# An antibody Fv against an AlpA family phage regulatory protein

The surface this antibody covers is mostly helical, with aromatic and aliphatic side chains lying beside a short loop and several polar residues. It belongs to an AlpA family phage regulatory protein from Enterobacterales.

Target sequence: MNTTDTTDTTNAPSPLDEPLVDMKFITQFTGSTDKWFYKQIQEGKFPKPIKLGRSSRWQKSQVEAWLQARIDESCE

Starting Fv: VH: QVQLQQSGGGSVKPGGSLKLSCSASGFTFDLGLMSWVRQTPEKRLEWVASMRNDGTALYPDTVKGRFTISRDTVKNIVYLQMSSLRSEDTAMYYCVRMNGLSSYWGQGTTVTVSS VL: DVLLTQTPLSLPVSLGEQASISCRSSQSLLDNYGYNYLEWYLQKPGQSPKLLIYKASSRASGVPDRFSGSGSGTDFTLKISRVEAEDLGIYYCFQNLYNTYTFGGGTKLEIK

Predicted complex (target, then binder):
Amino acid sequence: MNTTDTTDTTNAPSPLDEPLVDMKFITQFTGSTDKWFYKQIQEGKFPKPIKLGRSSRWQKSQVEAWLQARIDESCE
Amino acid sequence: QVQLQQSGGGSVKPGGSLKLSCSASGFTFDLGLMSWVRQTPEKRLEWVASMRNDGTALYPDTVKGRFTISRDTVKNIVYLQMSSLRSEDTAMYYCVRMNGLSSYWGQGTTVTVSS
Amino acid sequence: DVLLTQTPLSLPVSLGEQASISCRSSQSLLDNYGYNYLEWYLQKPGQSPKLLIYKASSRASGVPDRFSGSGSGTDFTLKISRVEAEDLGIYYCFQNLYNTYTFGGGTKLEIK
């Protein structure tokens, strides 16, 4: 299994690295569309991806925290 | 805060039509999908329609061709147009917002289809 | 079609006892990323259903820790460690992995 740390250095993967997810996961998890999330990224409202070659990834915890924050704001 | 206020229910004869409305408010309204879920008199919950935030609609075979989900993105209203209604469509209809970590349910509106 | 079969259909309990409800899916609800797309809802009398557990084991906001979900793939369990009067109602499992969303038939939790 190859995992890559999200730091600016190209280090060997850590066995404790958090799971990485892609846009397919994000849209399945939230029920929204990829087009909507790419717009959020463009507007600085959703975290920029971690680039692994040509692929875009996010840390699972980052996506969940972002969603929880949006839910908390709508409940206030 | 997320609030879903429903209206538009009532009684109709078989073959009739009704349009349900769900007015939504809240900061994260566009995230996730809007769904209609009905509860039969036997207390079974049945999904009947969903709409993603790009307008893509999904239906189970039981209502496909008879029910249409739509929305007005300016007014933040989701609709369920029901046609060719049958006695089996008698239920409490809920508007639901699902976003992966939570779901928000409207208060429900009753639809009765009987002679 | 994904069928969700809940057992038991009726679960009489005494206050303070543990309750356990099973949900079995005809197809795996586990995705390629290790998440099970199984939710648990409680509908108290006269109320709309409320989400208790999402992704099989995560408690929704405001849900007491006496509620816990477990299981993976096709077999899932909801446990209530000490039943309180406010826990009475009908429990439903729900799958949202596939484009056809499905509820289980319900389990009525009631006092002996």
């Amino acid at each position: 299994m190859n995992t890559t740390d999200t730091t600016d250095t190209t280090n060997a993967p850590s066995p404790l690295d958090e799971p990485l997810v892609d846009m397919k996961f994000i849209t399945q998890f939230t029920g929204s569309t990829d087009k909507w999330f790419y717009k959020q990224i463009q507007e600085g409202k959703f975290p920029k991806p971690i680039k692994l070659g040509r692929s875009s990834r996010w840390q699972k915890s980052q996506v969940e925290a972002w969603l929880q924050a949006r839910i908390d704001e709508s409940c206030e | 805060q997320v609030q879903l206020q429903q209206s538009g229910g009532g009684s109709v004869k078989p073959g009739g039509s009704l349009k349900l409305s769900c007015s939504a408010s809240g900061f994260t309204f566009d995230l996730g999908l809007m769904s209609w879920v009905r509860q039969t008199p036997e207390k079974r919950l049945e999904w009947v329609a969903s709409m993603r935030n790009d307008g893509t609609a999904l239906y189970p075979d039981t209502v496909k061709g008879r029910f249409t989900i739509s929305r007005d993105t300016v007014k933040n209203i989701v609709y369920l147009q029901m046609s060719s209604l049958r006695s089996e469509d008698t239920a409490m209809y809920y508007c639901v917002r699902m976003n992966g970590l939570s779901s928000y349910w409207g208060q429900g509106t009753t639809v009765t289809v009987s002679s | 079609d994904v069928l969700l079969t809940q057992t038991p259909l009726s679960l009489p309990v005494s206050l303070g006892e543990q309750a356990s409800i099973s949900c079995r899916s005809s197809q795996s609800l586990l995705d390629n990323y290790g998440y099970n797309y199984l939710e648990w809802y409680l509908q108290k009398p006269g109320q709309s259903p409320k989400l208790l557990i999402y992704k099989a084991s995560s408690r929704a906001s405001g849900v007491p820790d006496r509620f816990s979900g477990s299981g993976s793939g096709t077999d899932f369990t909801l446990k209530i460690s000490r039943v309180e009067a406010e826990d009475l109602g009908i429990y439903y499992c729900f799958q949202n992995l596939y484009n056809t969303y499905t509820f289980g038939g319900g389990t009525k939790l009631e006092i002996k």

Binder residues are labelled HC (heavy chain) or LC (light chain) and numbered sequentially along each chain, not by an antibody numbering scheme. Every structure and every effect on binding described here comes from computation, not experiment. Each variant is built on the running best and compared with it.

## The HC loops

HC F29Y/L101M is expected to be a stronger binder than the starting design. In CDR-H1, HC Phe29 has no stable contact, whereas tyrosine lies against target Trp36 and Arg70 and hydrogen-bonds to the backbone of Arg70 and Ile71. In CDR-H3, HC Met101 keeps leucine's contacts with target Phe29, Leu67 and Gln68 but gives up Ile71. The added hydroxyl is a plausible source of the gain, though neither mutation is tested alone. Both carry forward.

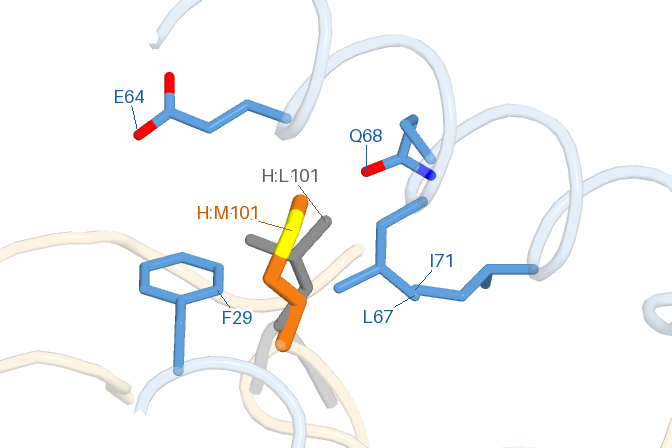
HC L101M beside target Phe29, Glu64, Leu67, Gln68 and Ile71, with the old side chain gray, the new one orange and target residues blue. In every panel, a dashed line is a polar contact in that particular model; the text goes by what most predictions agree on, which may be fewer bonds.

HC R52S/G100I scores far below the running best. HC Arg52, in CDR-H2, hydrogen-bonds to the backbone of target Gly31 and rests on Thr33, while HC Gly100 only grazes target Phe29 and Thr30. The variant cannot be placed reliably, so its contacts are unknown. Serine may lack the reach, or branched isoleucine may fit CDR-H3 poorly.

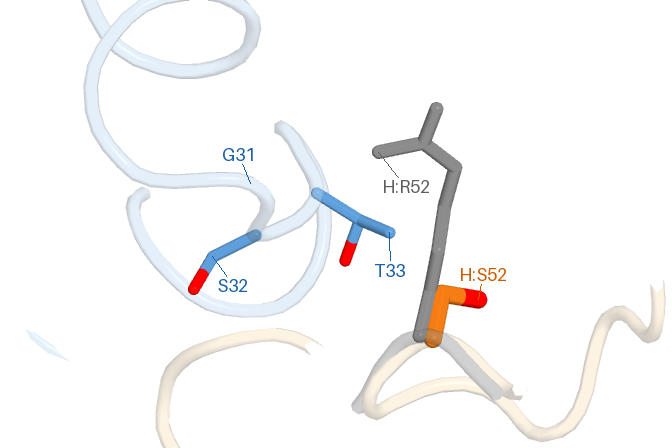
HC R52S, overlaid on the earlier pose, with target Gly31, Ser32 and Thr33.

## Where both chains meet the helices

HC L31H with LC Y35F is expected to be a much weaker binder. HC Leu31 sits against hydrophobic target Trp36, Trp66 and Leu67. LC Tyr35, in CDR-L1, touches target Phe25, Phe29 and Lys60 and hydrogen-bonds to Glu64. No dependable pose emerges, but a polar ring in the hydrophobic patch and the missing hydroxyl are both possible costs.

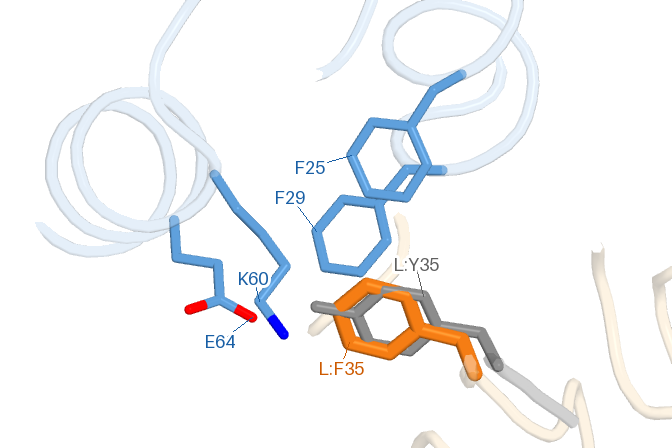
LC Y35F with target Phe25, Phe29, Lys60 and Glu64.

HC N99Y/S102M with LC L97T scores below the running best. HC Asn99 touches target Leu67 and Ile71, HC Ser102 touches Ile71, and the backbone of LC Leu97 hydrogen-bonds to target Gln28. Two larger side chains might crowd the helix, although the variant's position is too uncertain to show this.

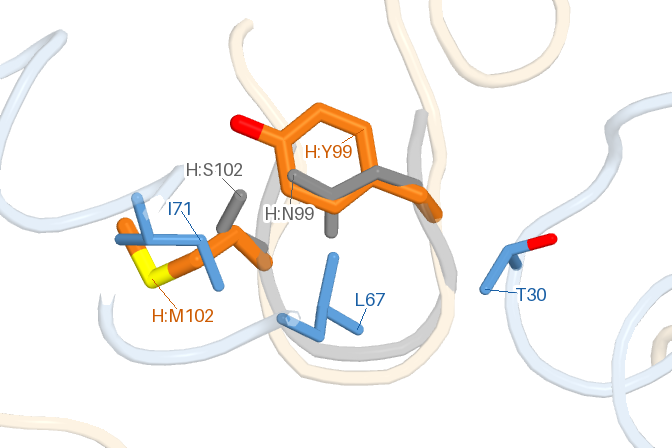
HC N99Y/S102M near target Thr30, Leu67 and Ile71.

HC N53E/Y104I with LC Y37G is also expected to be a weaker binder. HC Asn53 hydrogen-bonds to target Ser32 and Thr33 and touches Trp36, LC Tyr37 covers target Gln28 and Phe29, and HC Tyr104 just brushes Ile71. The model gives no trustworthy arrangement. Altering the hydrogen-bonding amide or removing the ring beside Phe29 could each be responsible.

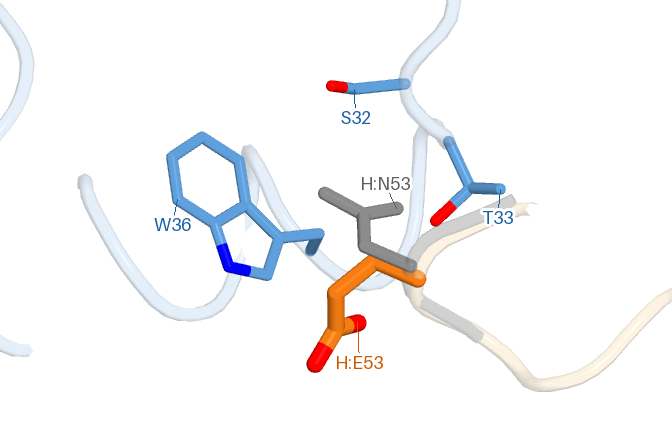
HC N53E, superimposed on the earlier pose, with target Ser32, Thr33 and Trp36.

## CDR-H3, CDR-H1 and their neighbors

HC L58Y/G100K scores above the running best, and both mutations are kept. HC position 58 makes no lasting contact as either residue. HC Lys100 rests against target Phe29 and forms a backbone-to-backbone hydrogen bond with it, where glycine made only a glancing contact. Nearby, HC Gly32 trades its bond to target Ser32 for one to the Thr30 backbone, and HC Asn99 gains contact with Thr30. Lysine's long aliphatic stem may help seat the loop, though its effect is not isolated.

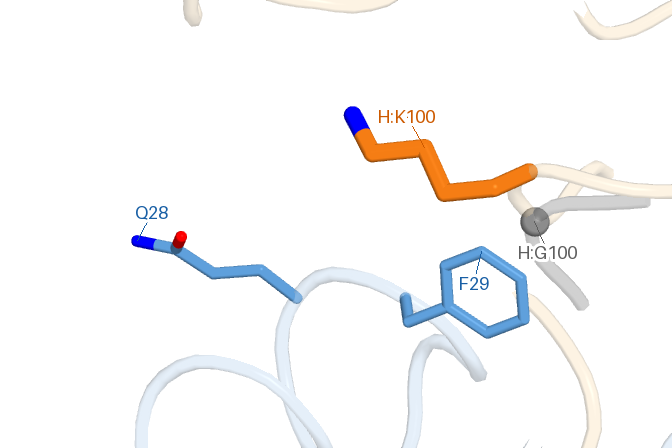
HC G100K beside target Gln28 and Phe29.

HC Y29F/L31I is expected to be a much weaker binder. In the running best, HC Leu31 touches target Trp66 and Arg70, while HC Tyr29 at this stage has no consistent contact. The variant finds no reliable placement, and the contacts do not explain so large a drop.

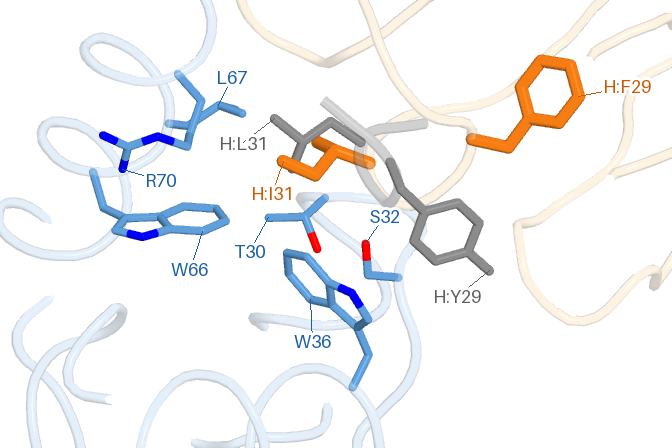
HC Y29F/L31I with target Thr30, Ser32, Trp36, Trp66, Leu67 and Arg70.

HC L31I alone scores about level with the running best and is not adopted. Isoleucine loses leucine's contacts with target Trp66 and Arg70 at little apparent cost. This points to Y29F, alone or in combination, as the cause of the preceding drop.

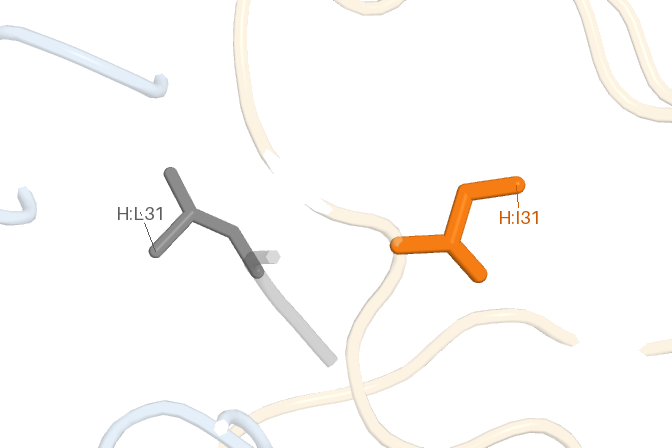
HC L31I, with the old binder laid onto the new pose and no target residue near enough to draw.

HC N99Y with LC D31Y scores far below the running best. HC Asn99 lies against target Thr30, and LC Asp31 hardly reaches target Phe25. The new pose is uncertain. Both variants carrying HC Tyr99 fall behind, which suggests limited room there, but each includes other mutations.

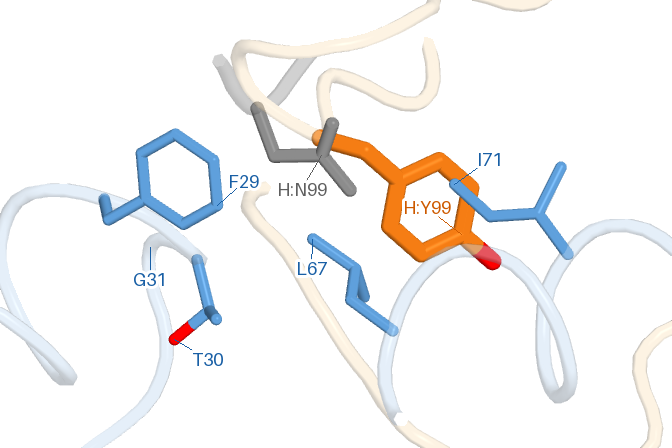
HC N99Y among target Phe29, Thr30, Gly31, Leu67 and Ile71.

## CDR-L1 and the adjoining HC loops

LC Y35N is expected to be a stronger binder and becomes the running best. Asparagine gives up tyrosine's contacts with target Phe25 and Phe29, keeps a hydrogen bond to Glu64 and adds one to Lys60. An amide can both donate and accept hydrogen bonds, which suits these oppositely charged neighbors. Polar pairing therefore seems to matter more here than aromatic bulk, consistent with the earlier phenylalanine variant.

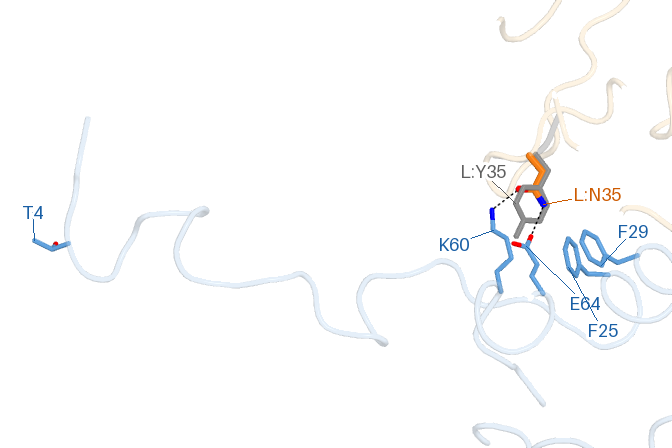
LC Y35N with target Thr4, Phe25, Phe29, Lys60 and Glu64.

HC G26S/Y29F/G32R scores far below the running best. HC Gly26 skims target Ser74, HC Tyr29 again lies against Trp36 and Arg70, and HC Gly32 bonds to the Thr30 backbone. With no credible pose, the cause is open: Y29F is already suspect, and arginine may obstruct the close approach of the two backbones.

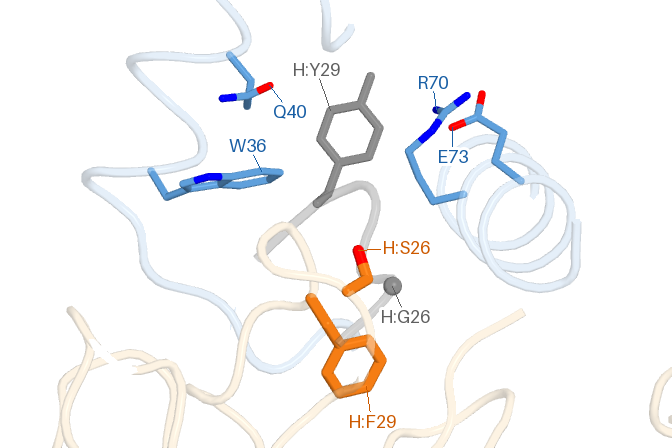
HC G26S/Y29F, overlaid on the earlier pose, with target Trp36, Gln40, Arg70 and Glu73.

HC K100D with LC N35I is expected to be a much weaker binder, and its placement is unresolved. HC Lys100 touches target Gln28 and Phe29, and aspartate offers less nonpolar surface and the opposite charge. The isoleucine side chain cannot replace the hydrogen bonds from LC Asn35 to target Lys60 and Glu64. Either change could account for the decline.

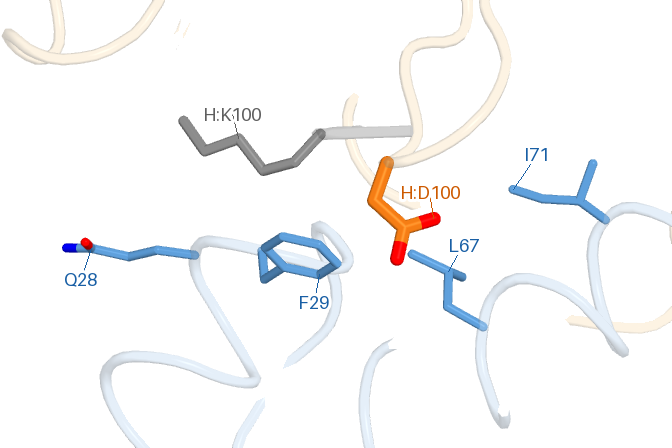
HC K100D, superimposed on the earlier pose, with target Gln28, Phe29, Leu67 and Ile71.

HC Y29F/N99G/K100L likewise scores far below the running best. It removes the HC Tyr29 hydroxyl near target Trp36 and Arg70, the HC Asn99 side chain against Thr30 and Leu67, and the lysine against Gln28 and Phe29. The model cannot settle on an orientation, and Y29F makes the CDR-H3 mutations hard to judge.

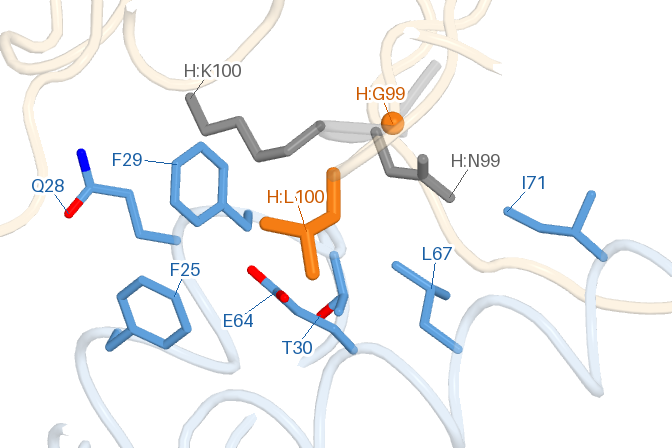
HC N99G/K100L with target Phe25, Gln28, Phe29, Thr30, Glu64, Leu67 and Ile71.

## Around the target's Gly31 loop

HC L31Q/G32S scores about the same as the running best, which stays in place. Compared with leucine, HC Gln31 keeps target Trp36, leaves Trp66 and Arg70, and hydrogen-bonds to Ser32. HC Ser32 loses glycine's backbone bond to target Thr30, while HC Tyr29 gains hydrogen bonds to that residue. The gains and losses appear to cancel.

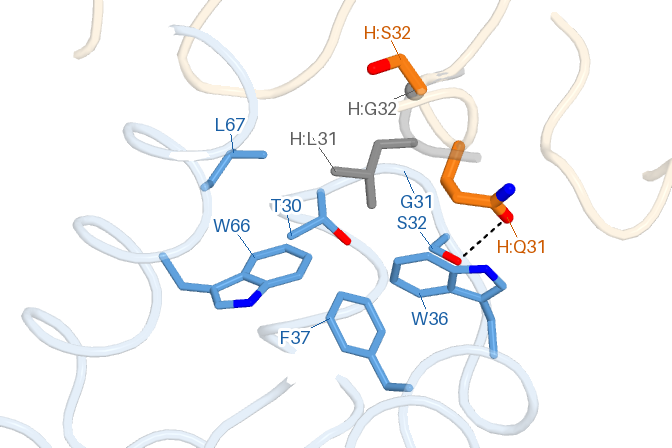
HC L31Q/G32S with target Thr30, Gly31, Ser32, Trp36, Phe37, Trp66 and Leu67.

HC L33W/N99T with LC Y101K is expected to be a stronger binder, and all three mutations carry forward. HC Trp33 lies against target Gly31, which leucine scarcely reached; glycine's lack of a side chain leaves room for a broad ring. HC Thr99 preserves the contacts with target Thr30 and Leu67, and LC position 101 has no stable contact before or after. HC Asn53 also gains contacts with target Gly31 and Ser32. Better coverage of this loop is a plausible explanation, though no single mutation can be credited.

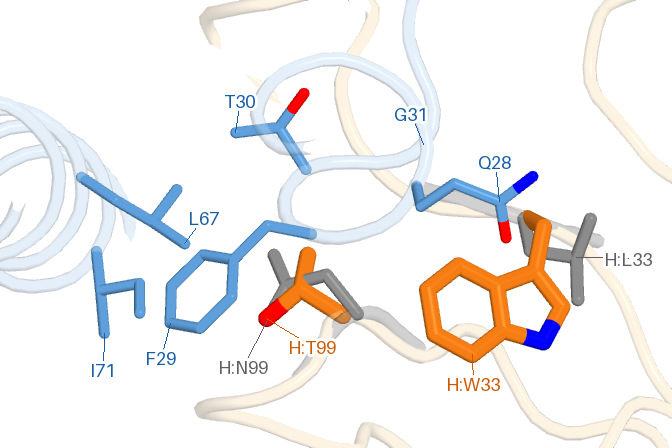
HC L33W/N99T with target Gln28, Phe29, Thr30, Gly31, Leu67 and Ile71.

HC L31F scores far below the running best. Phenylalanine keeps target Trp66 and Arg70 and exchanges Trp36 for Leu67. Elsewhere, HC Thr99 loses target Thr30, HC Lys100 loses its backbone bond to Phe29, and LC Lys55 loses Phe29. A couple of new contacts, including LC Tyr33 to target Asp22, do not compensate. Since isoleucine and glutamine are tolerated here, the rigid ring may be shifting the binder away from its central contacts.

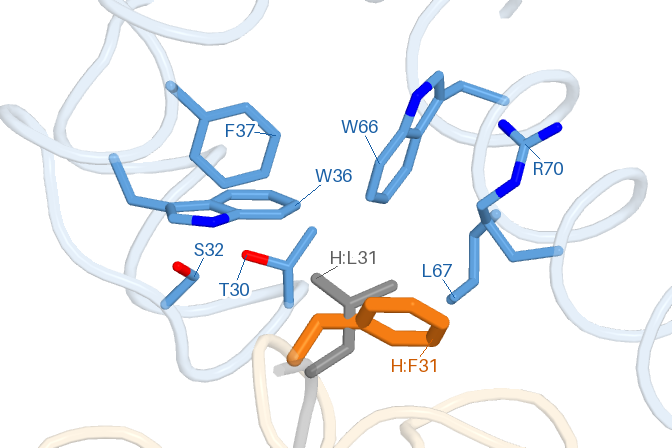
HC L31F with target Thr30, Ser32, Trp36, Phe37, Trp66, Leu67 and Arg70.

## The whole interface

The best design overall carries HC F29Y/L33W/L58Y/N99T/G100K/L101M and LC Y35N/Y101K. It is expected to be a much stronger binder than the start, and its interface is modelled with confidence.

Final Fv: VH: QVQLQQSGGGSVKPGGSLKLSCSASGFTYDLGWMSWVRQTPEKRLEWVASMRNDGTAYYPDTVKGRFTISRDTVKNIVYLQMSSLRSEDTAMYYCVRMTKMSSYWGQGTTVTVSS VL: DVLLTQTPLSLPVSLGEQASISCRSSQSLLDNYGNNYLEWYLQKPGQSPKLLIYKASSRASGVPDRFSGSGSGTDFTLKISRVEAEDLGIYYCFQNLYNTKTFGGGTKLEIK

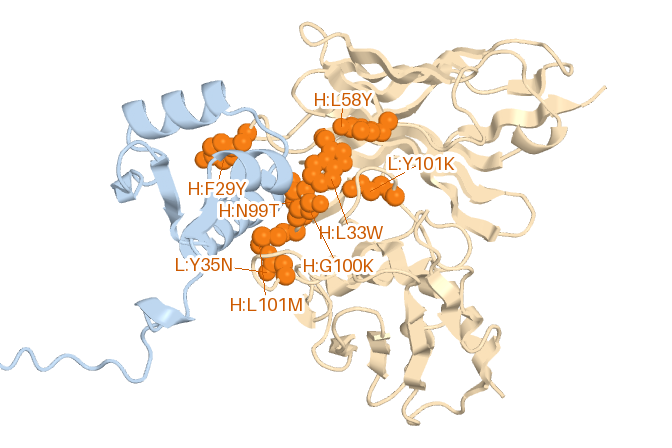
The final complex, with the target pale blue, the binder pale orange and side chains that differ from the start as orange spheres.

The predictions favor covering target Phe29 and Leu67 with long, flexible side chains at HC Lys100 and Met101, next to a compact residue such as threonine at HC 99. Along the target's Phe29–Ser32 stretch, they favor backbone hydrogen bonds from HC Lys100 and Gly32, a broad ring at HC 33 and an amide at HC 53. Target Trp36 and Arg70 suit tyrosine at HC 29, which in the final model also hydrogen-bonds to Glu73, and a medium-sized, non-aromatic residue at HC 31. Target Lys60 and Glu64 suit a small donor and acceptor such as LC Asn35, with LC Lys55 adding a salt bridge to Glu64.

The clearest thing to avoid is phenylalanine at HC 31, followed by reverting HC 29 to phenylalanine. On evidence from combined mutations only, the predictions also disfavor tyrosine at HC 99, arginine at HC 32, aspartate or branched side chains at HC 100, and nonpolar residues at LC 35.